Interviewer: The target is a DUF4406 domain-containing protein from Flavobacterium: MNKTIYIAGKVTGLPAEPTALKFKEAQDELEAKGFDVINPIELINNPKEDWDVAMNKCLEALEYCDAIFMLPCYTDSKGAMIEHRTATKLGIQIYYELETII

The starting design is an 83-residue minibinder: RLFIVLRDEGLSEEEEERLINALKKLKERGVTFEEIVNAILEEEEPLEENLYYVDGKDVIIFMDAKNKESFIEVLRKVYEKLQ

Computed backbone of the complex, before any changes:
């Protein structure tokens, strides 16, 4: 059974293509390690969706993940901080470095 | 779990409806408004500047608010509509 890992990080206020690449690179590494991945940029797939609606969708997906991986920029993002606190409250494993995820 | 994320203190009609439903769920579970207020007040600091939350077990509410008192007041106004 593959574990599912949610990727969290800053999206709002950043250039779309470089940001999507950061999430994609992390996703590719996790998938190469044998994990299923929830990538919020792909999950939302509507750059004009209201922030609060997007956040609610993302939190619903996170609830069913086995772990969350925090990209380094997460401390600058209200959304990522909400996801971090939610993971803590739900007992979801939190990772900060890809090499620690086995 | 029901997650309610509110953009700021000026609730849209959609945000208000979601909050009404969340507060109804808490009330049906026997959670009093005083318990909600106490949970907010016991929180030591916001997650980030102006980002507050309350954890009601089945419902978690996040809000970008000026302070805890503003957050509580928004919740109170909506809670009064449940009467």

How does it sit?

Designer: All structures and outcomes here are computed, not measured. The binder lays its strands across the target's helices. Binder F3, V5, L51 and F62 cover a largely hydrophobic patch formed by target W51, M55, L59, I82 and T86, with salt bridges at the edges. Each trial changes the template, the best binder so far, and only improvements are carried forward.

Interviewer: What do E15F, R18Q and L51E do?

Designer: Binder E15 lies near target D52, R18 forms a salt bridge with that aspartate, and L51 rests against target K78 and I82. The interaction is predicted to loosen. No reliable pose emerges, but the lost bridge or a charge beside I82 could be responsible.

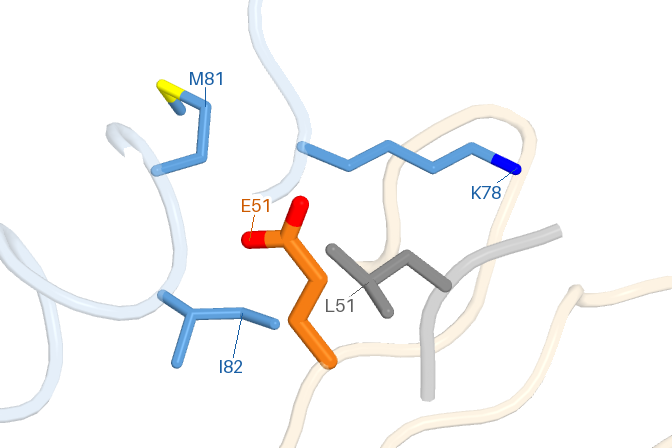
L51E overlaid on the earlier pose near target K78, M81 and I82, with the old side chain gray, the new orange and target residues blue. Throughout, dashed lines are the polar contacts of just the one model drawn; the discussion ignores those that don't recur across predictions.

Interviewer: And R1K, L51D and Y53D?

Designer: Binder R1 touches target E63 and L90, L51 meets target K78 and I82, and Y53 lies along target R85 and K89. Predicted binding is impaired, with no dependable placement. Aspartates may pack poorly here, even beside positive charges.

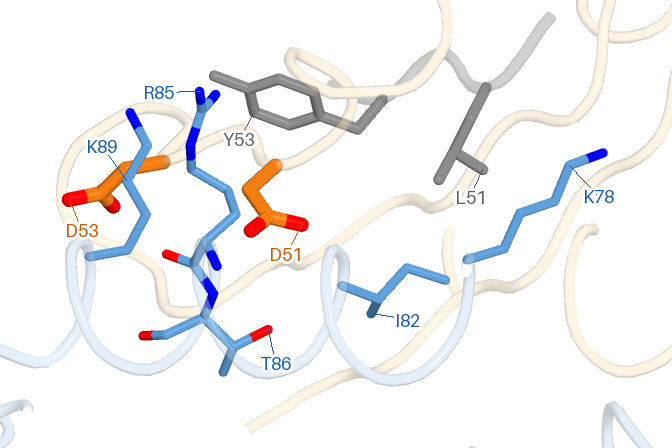
L51D and Y53D overlaid on the earlier pose, with target K78, I82, R85 and K89.

Interviewer: What about I4Y, E15A and F62W?

Designer: Binder I4 grazes target N56, E15 neighbours target D52, and F62 covers target I82. Reduced binding is expected. The pose is uncertain, though the larger side chains may crowd the sheet.

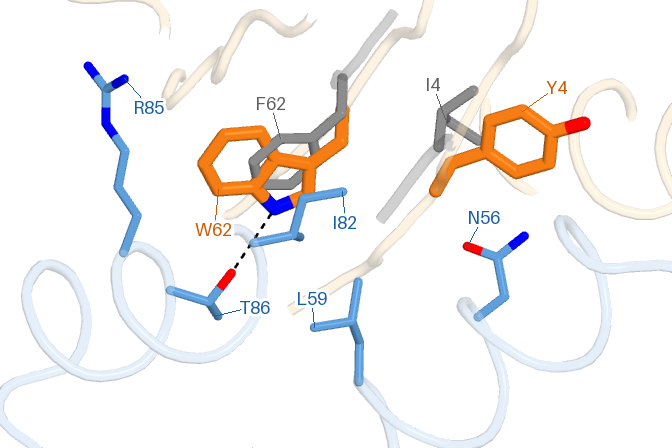
F62W and I4Y beside target N56, L59, I82, R85 and T86.

Interviewer: How do R1S, K24R and D55E fare?

Designer: Binder R1 contacts target E63 and L90, K24 has no steady partner, and D55 just reaches target K89. The modelled interaction tightens greatly, making this the template. E55 forms salt bridges with target R85 and K89, S1 only brushes R1's partners, and R24 stays free. Binder V5 also gains target I82. The bridges or the shifted packing may help, but no change is isolated.

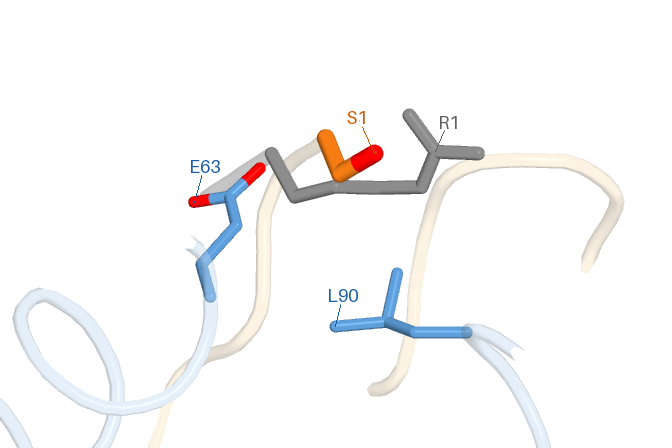
R1S beside target E63 and L90.

Interviewer: What follows from E55D, G56I and D64E?

Designer: Binder E55 holds those bridges, G56's backbone hydrogen-bonds to target K89, and D64 meets target W51 and K78. Predicted binding is essentially unchanged, so the template stays. I56 loses contact, but both acids keep their salt bridges, suggesting some tolerance for length.

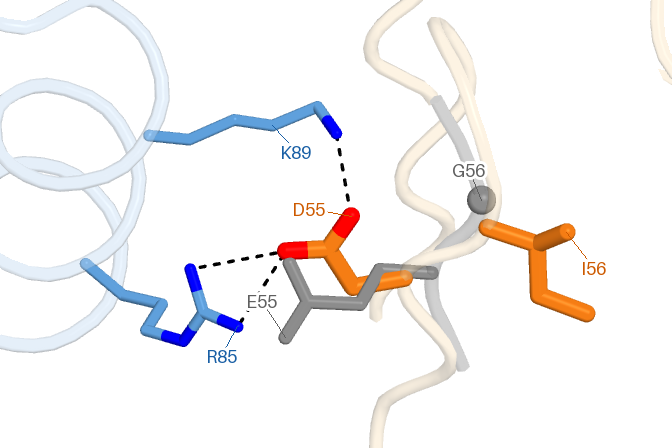
E55D and G56I beside target R85 and K89.

Interviewer: And S1T, F3A and F62L?

Designer: Binder S1 skims target E63 and L90, F3 lies on target T86, K89 and L90, and F62 on target I82 and R85. Computed binding is sharply reduced, without a credible pose. Removing both rings may leave the interface underfilled.

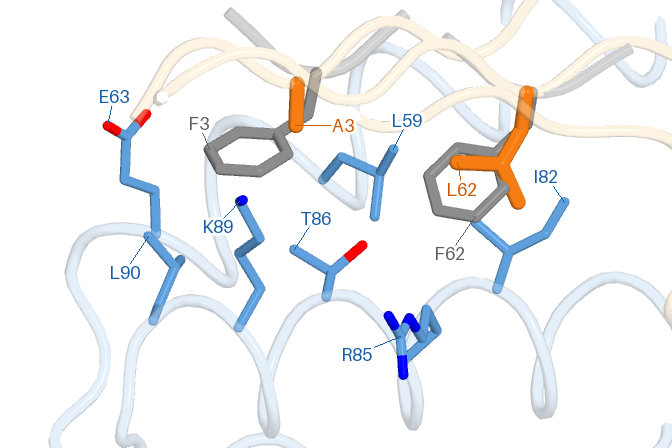
F3A and F62L overlaid on the earlier pose, with target I82, R85, T86, K89 and L90.

Interviewer: What do E15D, E55I and F62Y do?

Designer: Binder E15 sits near target D52, E55 pairs with target R85 and K89, and F62 covers target I82 and R85. The predicted interaction loosens greatly, and placement is unclear. Losing the bridges or burying a hydroxyl could each be costly.

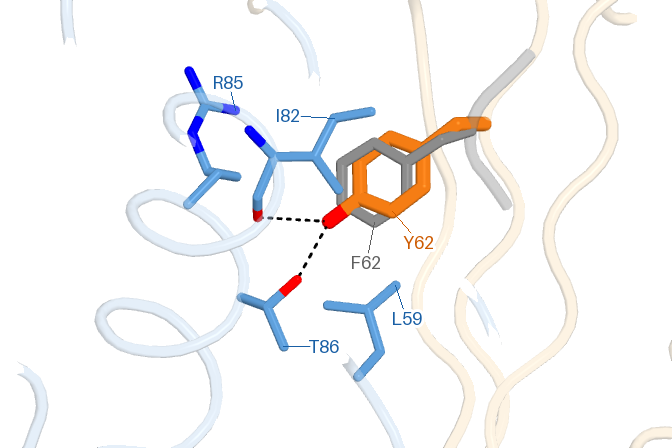
F62Y among target L59, I82, R85 and T86.

Interviewer: How about V5Y, E48Q and K57W?

Designer: Binder V5 nestles among target W51, D52, M55 and I82, E48 touches target K78 and M81, and K57 grazes target K89. Modelled binding is severely impaired. Y5 keeps valine's contacts and hydrogen-bonds to target K78, while Q48 bonds to the backbone of target T75. However, binder R7 loses its bridge to target D50, and G56 its bond to target K89. Perhaps the bulk shifts the sheet.

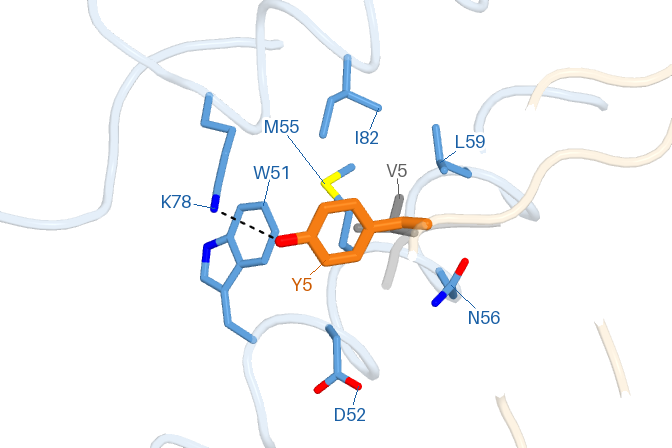
V5Y among target W51, D52, M55, N56, K78 and I82.

Interviewer: And R7P with L51K?

Designer: Binder R7 bridges to target D50 and D52, and L51 leans on target K78 and I82. Greatly reduced binding is predicted, with no trustworthy pose. Proline cannot form those bridges, and lysine may be repelled by target K78.

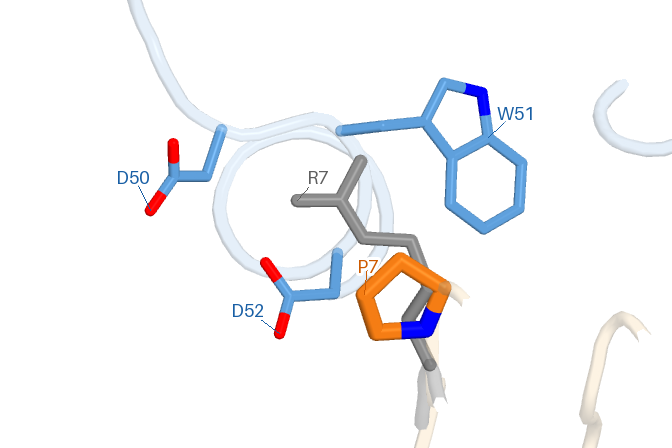
R7P beside target D50, W51 and D52.

Interviewer: What do F3W and F62W do?

Designer: Binder F3 covers target T86, K89 and L90, and F62 covers target I82 and R85. The computed interaction loosens greatly. No clear pose results; two tryptophans may be too bulky to fit against the helices.

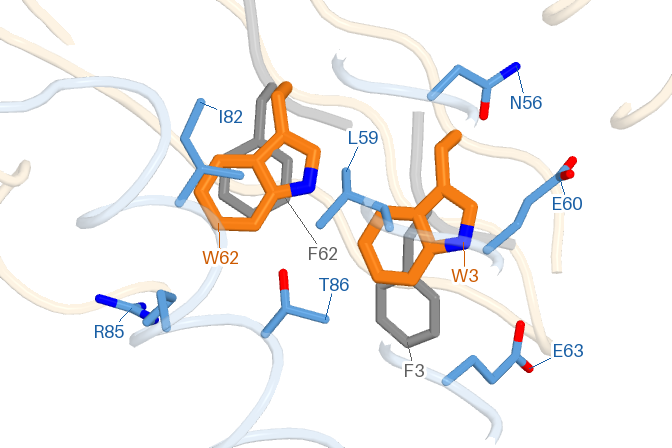
F3W and F62W among target L59, E63, I82, R85 and T86.

Interviewer: And F3I with E55D?

Designer: Binder F3 has those same partners, and E55 bridges to target R85 and K89. Predicted binding is severely impaired, with no settled pose to explain it. Since E55D is tolerated in an earlier combination, isoleucine's shape is the likelier problem.

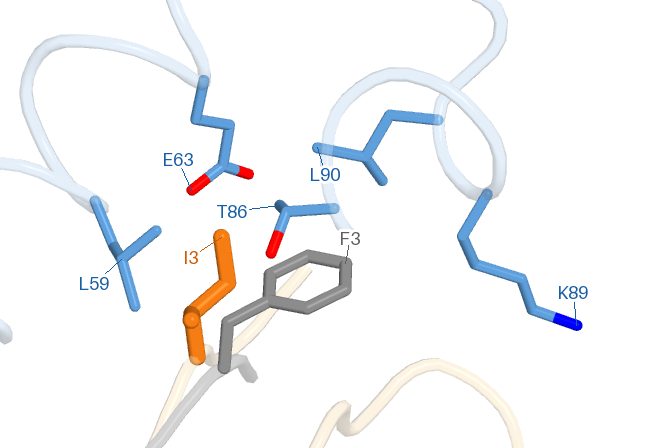
F3I beside target L59, E63, T86, K89 and L90.

Interviewer: What about R7P with E48A?

Designer: Binder R7 pairs with target D50 and D52, and E48 rests on target K78 and M81. Enhanced binding is predicted, and both changes enter the template. P7 sits against target W51 and D52, while A48 scarcely reaches target K78. The arginine's bridges look dispensable, which points to L51K as the likely problem in the earlier proline trial.

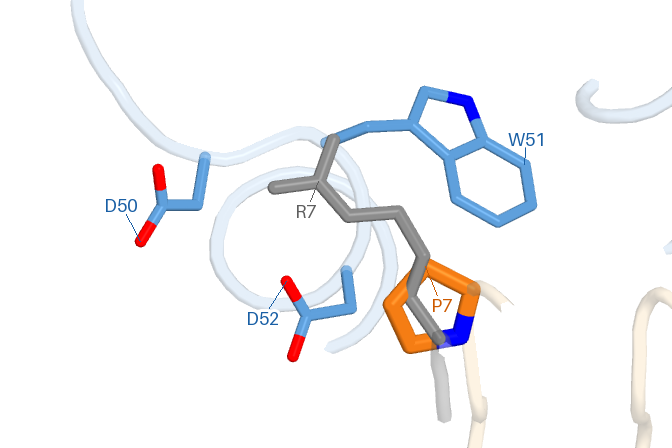
R7P beside target D50, W51 and D52.

Interviewer: How do P7K and E55I fare?

Designer: Binder P7 touches target W51 and D52, and E55 bridges to target R85 and K89. The modelled interaction loosens sharply. K7 keeps only D52, and I55 lies against R85 and K89 without pairing their charges. Either loss could matter.

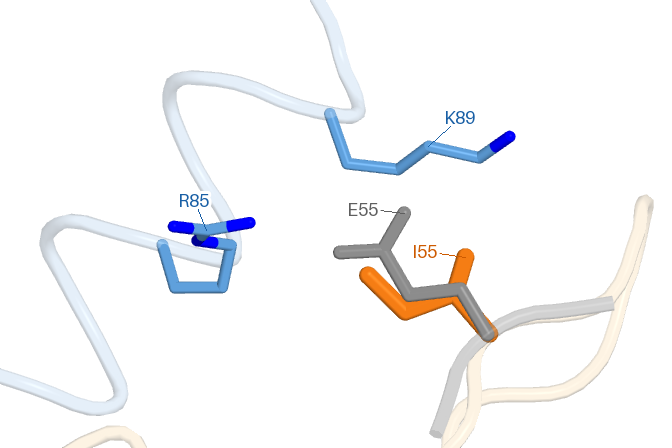
E55I beside target R85 and K89.

Interviewer: And V5F, E55D and G56V?

Designer: Binder V5 meets target W51, D52 and M55, E55 holds its two bridges, and G56 brushes target K89. Severely impaired binding is expected. D55 keeps the bridges, V56 has no steady partner, and F5 additionally reaches target N56, L59 and I82. Yet binder F3 leaves target T86 and P7 leaves target D52, so the ring may displace its neighbours.

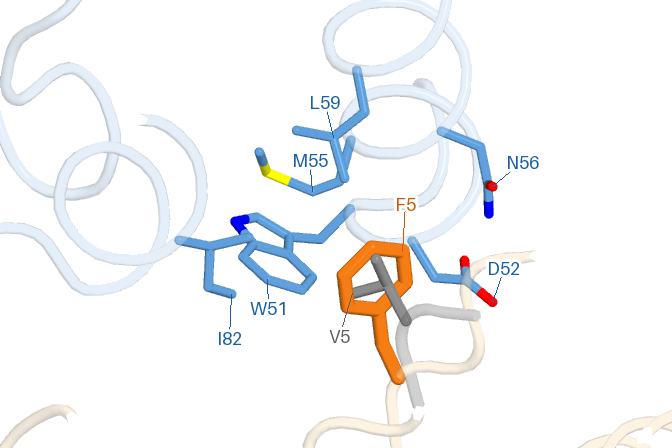
V5F among target W51, D52, M55, N56, L59 and I82.

Interviewer: What follows from F3V, I4V and L51V?

Designer: Binder F3 now lies on target L59, E63 and T86, I4 grazes target N56, and L51 meets target K78 and I82. Computed binding is enhanced, and all three join the template. The valines keep those contacts except E63. Binder V5 regains a backbone hydrogen bond to target N56 and A48 reaches target M81, though E55 loses its bridge to target K89. Smaller side chains suited to strands may seat the sheet better, but no single change can be credited.

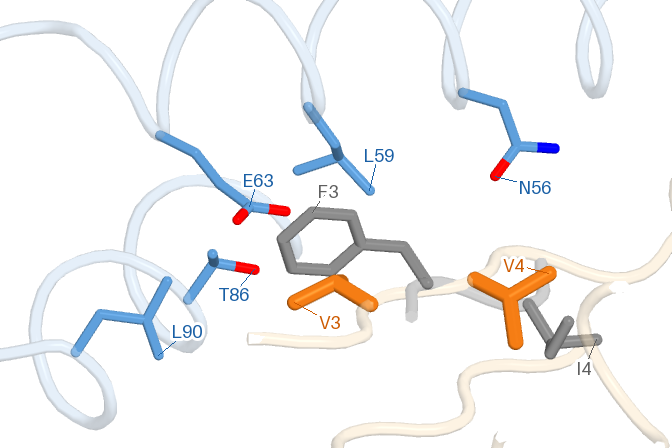
F3V and I4V beside target N56, L59, E63, T86 and L90.

Interviewer: What do V4M and E55N do?

Designer: Binder V4 skims target N56, while E55 bridges to target R85 and leans on target K89. The predicted interaction loosens greatly, leaving no reliable pose. The lost negative charge is a plausible cause, though methionine may contribute.

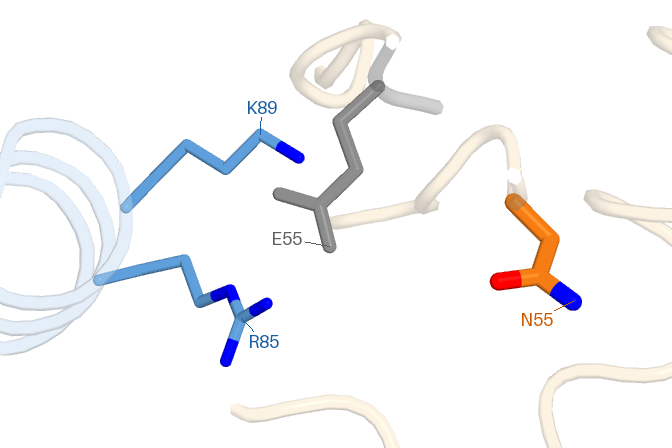
E55N overlaid on the earlier pose beside target R85 and K89.

Interviewer: And A48M, E49A and Y53F?

Designer: Binder A48 touches target M81, E49's backbone hydrogen-bonds to target K78, and Y53 lies on target R85. Modelled binding is severely impaired. Placement is uncertain, and the old contacts do not explain the loss.

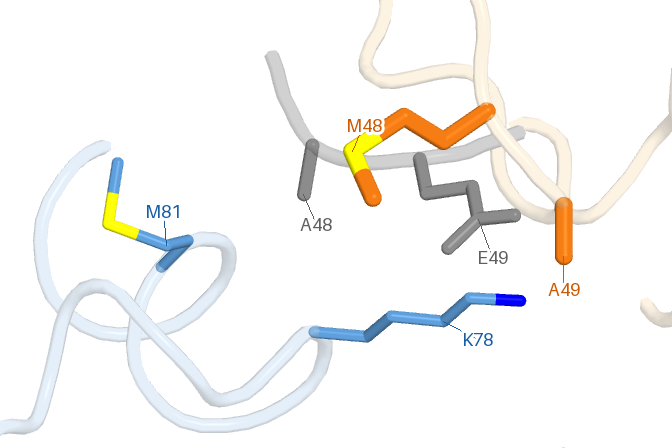
A48M and E49A overlaid on the earlier pose beside target K78 and M81.

Interviewer: How about S1Y and D64Y?

Designer: Binder S1 rests on target L90, while D64 touches target W51 and bridges to target K78. Sharply reduced binding is predicted. Y1 only grazes target E63, and Y64 keeps both neighbours but loses the bridge. Binder V3 and I60 also leave target T86, suggesting that the rings unseat the sheet.

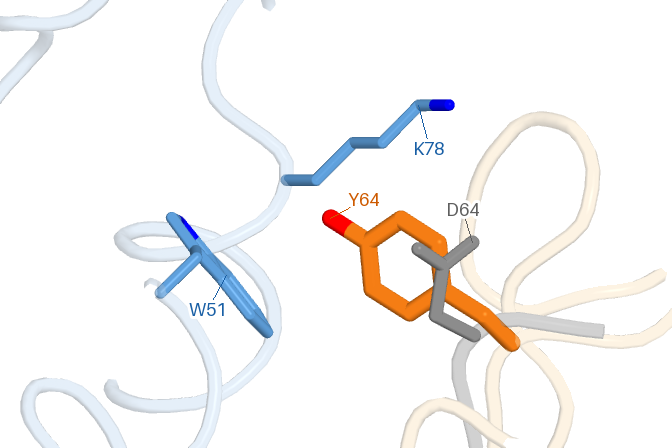
D64Y beside target W51 and K78.

Interviewer: And E15F with V51L?

Designer: Binder E15 sits near the like-charged target D52, and V51 meets target K78 and I82. The computed interaction loosens greatly. F15 covers target D52, V53 and N56, and L51 keeps valine's partners, but binder S1, V3 and L47 lose target L90, T86 and I82, respectively. The new packing may tilt the binder away from more useful contacts.

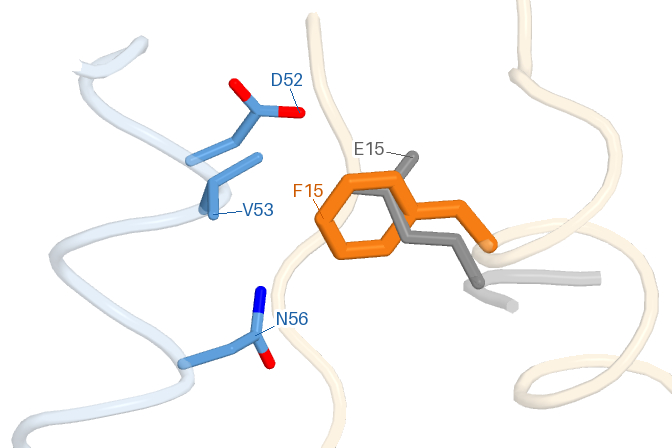
E15F beside target D52, V53 and N56.

Interviewer: Which design is best overall?

Designer: The template carrying R1S, F3V, I4V, R7P, K24R, E48A, L51V and D55E, which has a confidently modelled interface and is predicted to bind far better than the start. Its sequence is: SLVVVLPDEGLSEEEEERLINALRKLKERGVTFEEIVNAILEEEEPLAENVYYVEGKDVIIFMDAKNKESFIEVLRKVYEKLQ

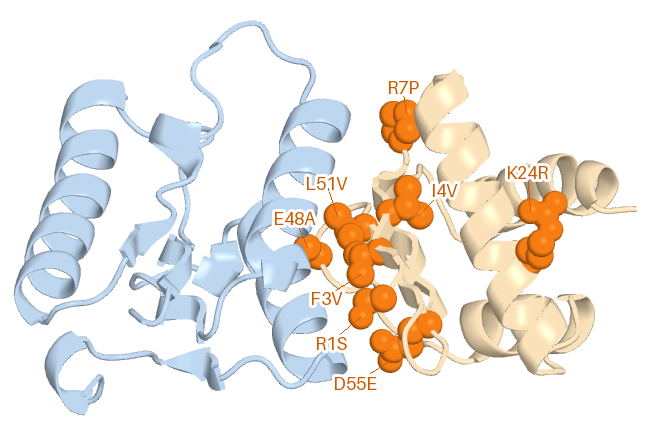
The final complex, with the target pale blue, the binder pale orange and side chains that differ from the start as orange spheres.

Interviewer: What does this target want from a binder?

Designer: The predictions favor a sheet of compact hydrophobic side chains: binder V3 on target L59 and T86, V5 on target W51, M55 and I82, and V51 on target K78 and I82. Binder L47, Y53, I60 and F62 extend that cover along the target helix from M81 to K89, and small P7 and A48 suit the loops. At the edges, they favor acids at binder 55 and 64, facing target R85 and K78.

They disfavor variants with a charge at binder 51, no acid at 55 or 64, rings at 5, or a replacement for F62, although each of these comes with other changes. Extra bulk seems worth avoiding even where it adds contacts, because it may cost others across the sheet.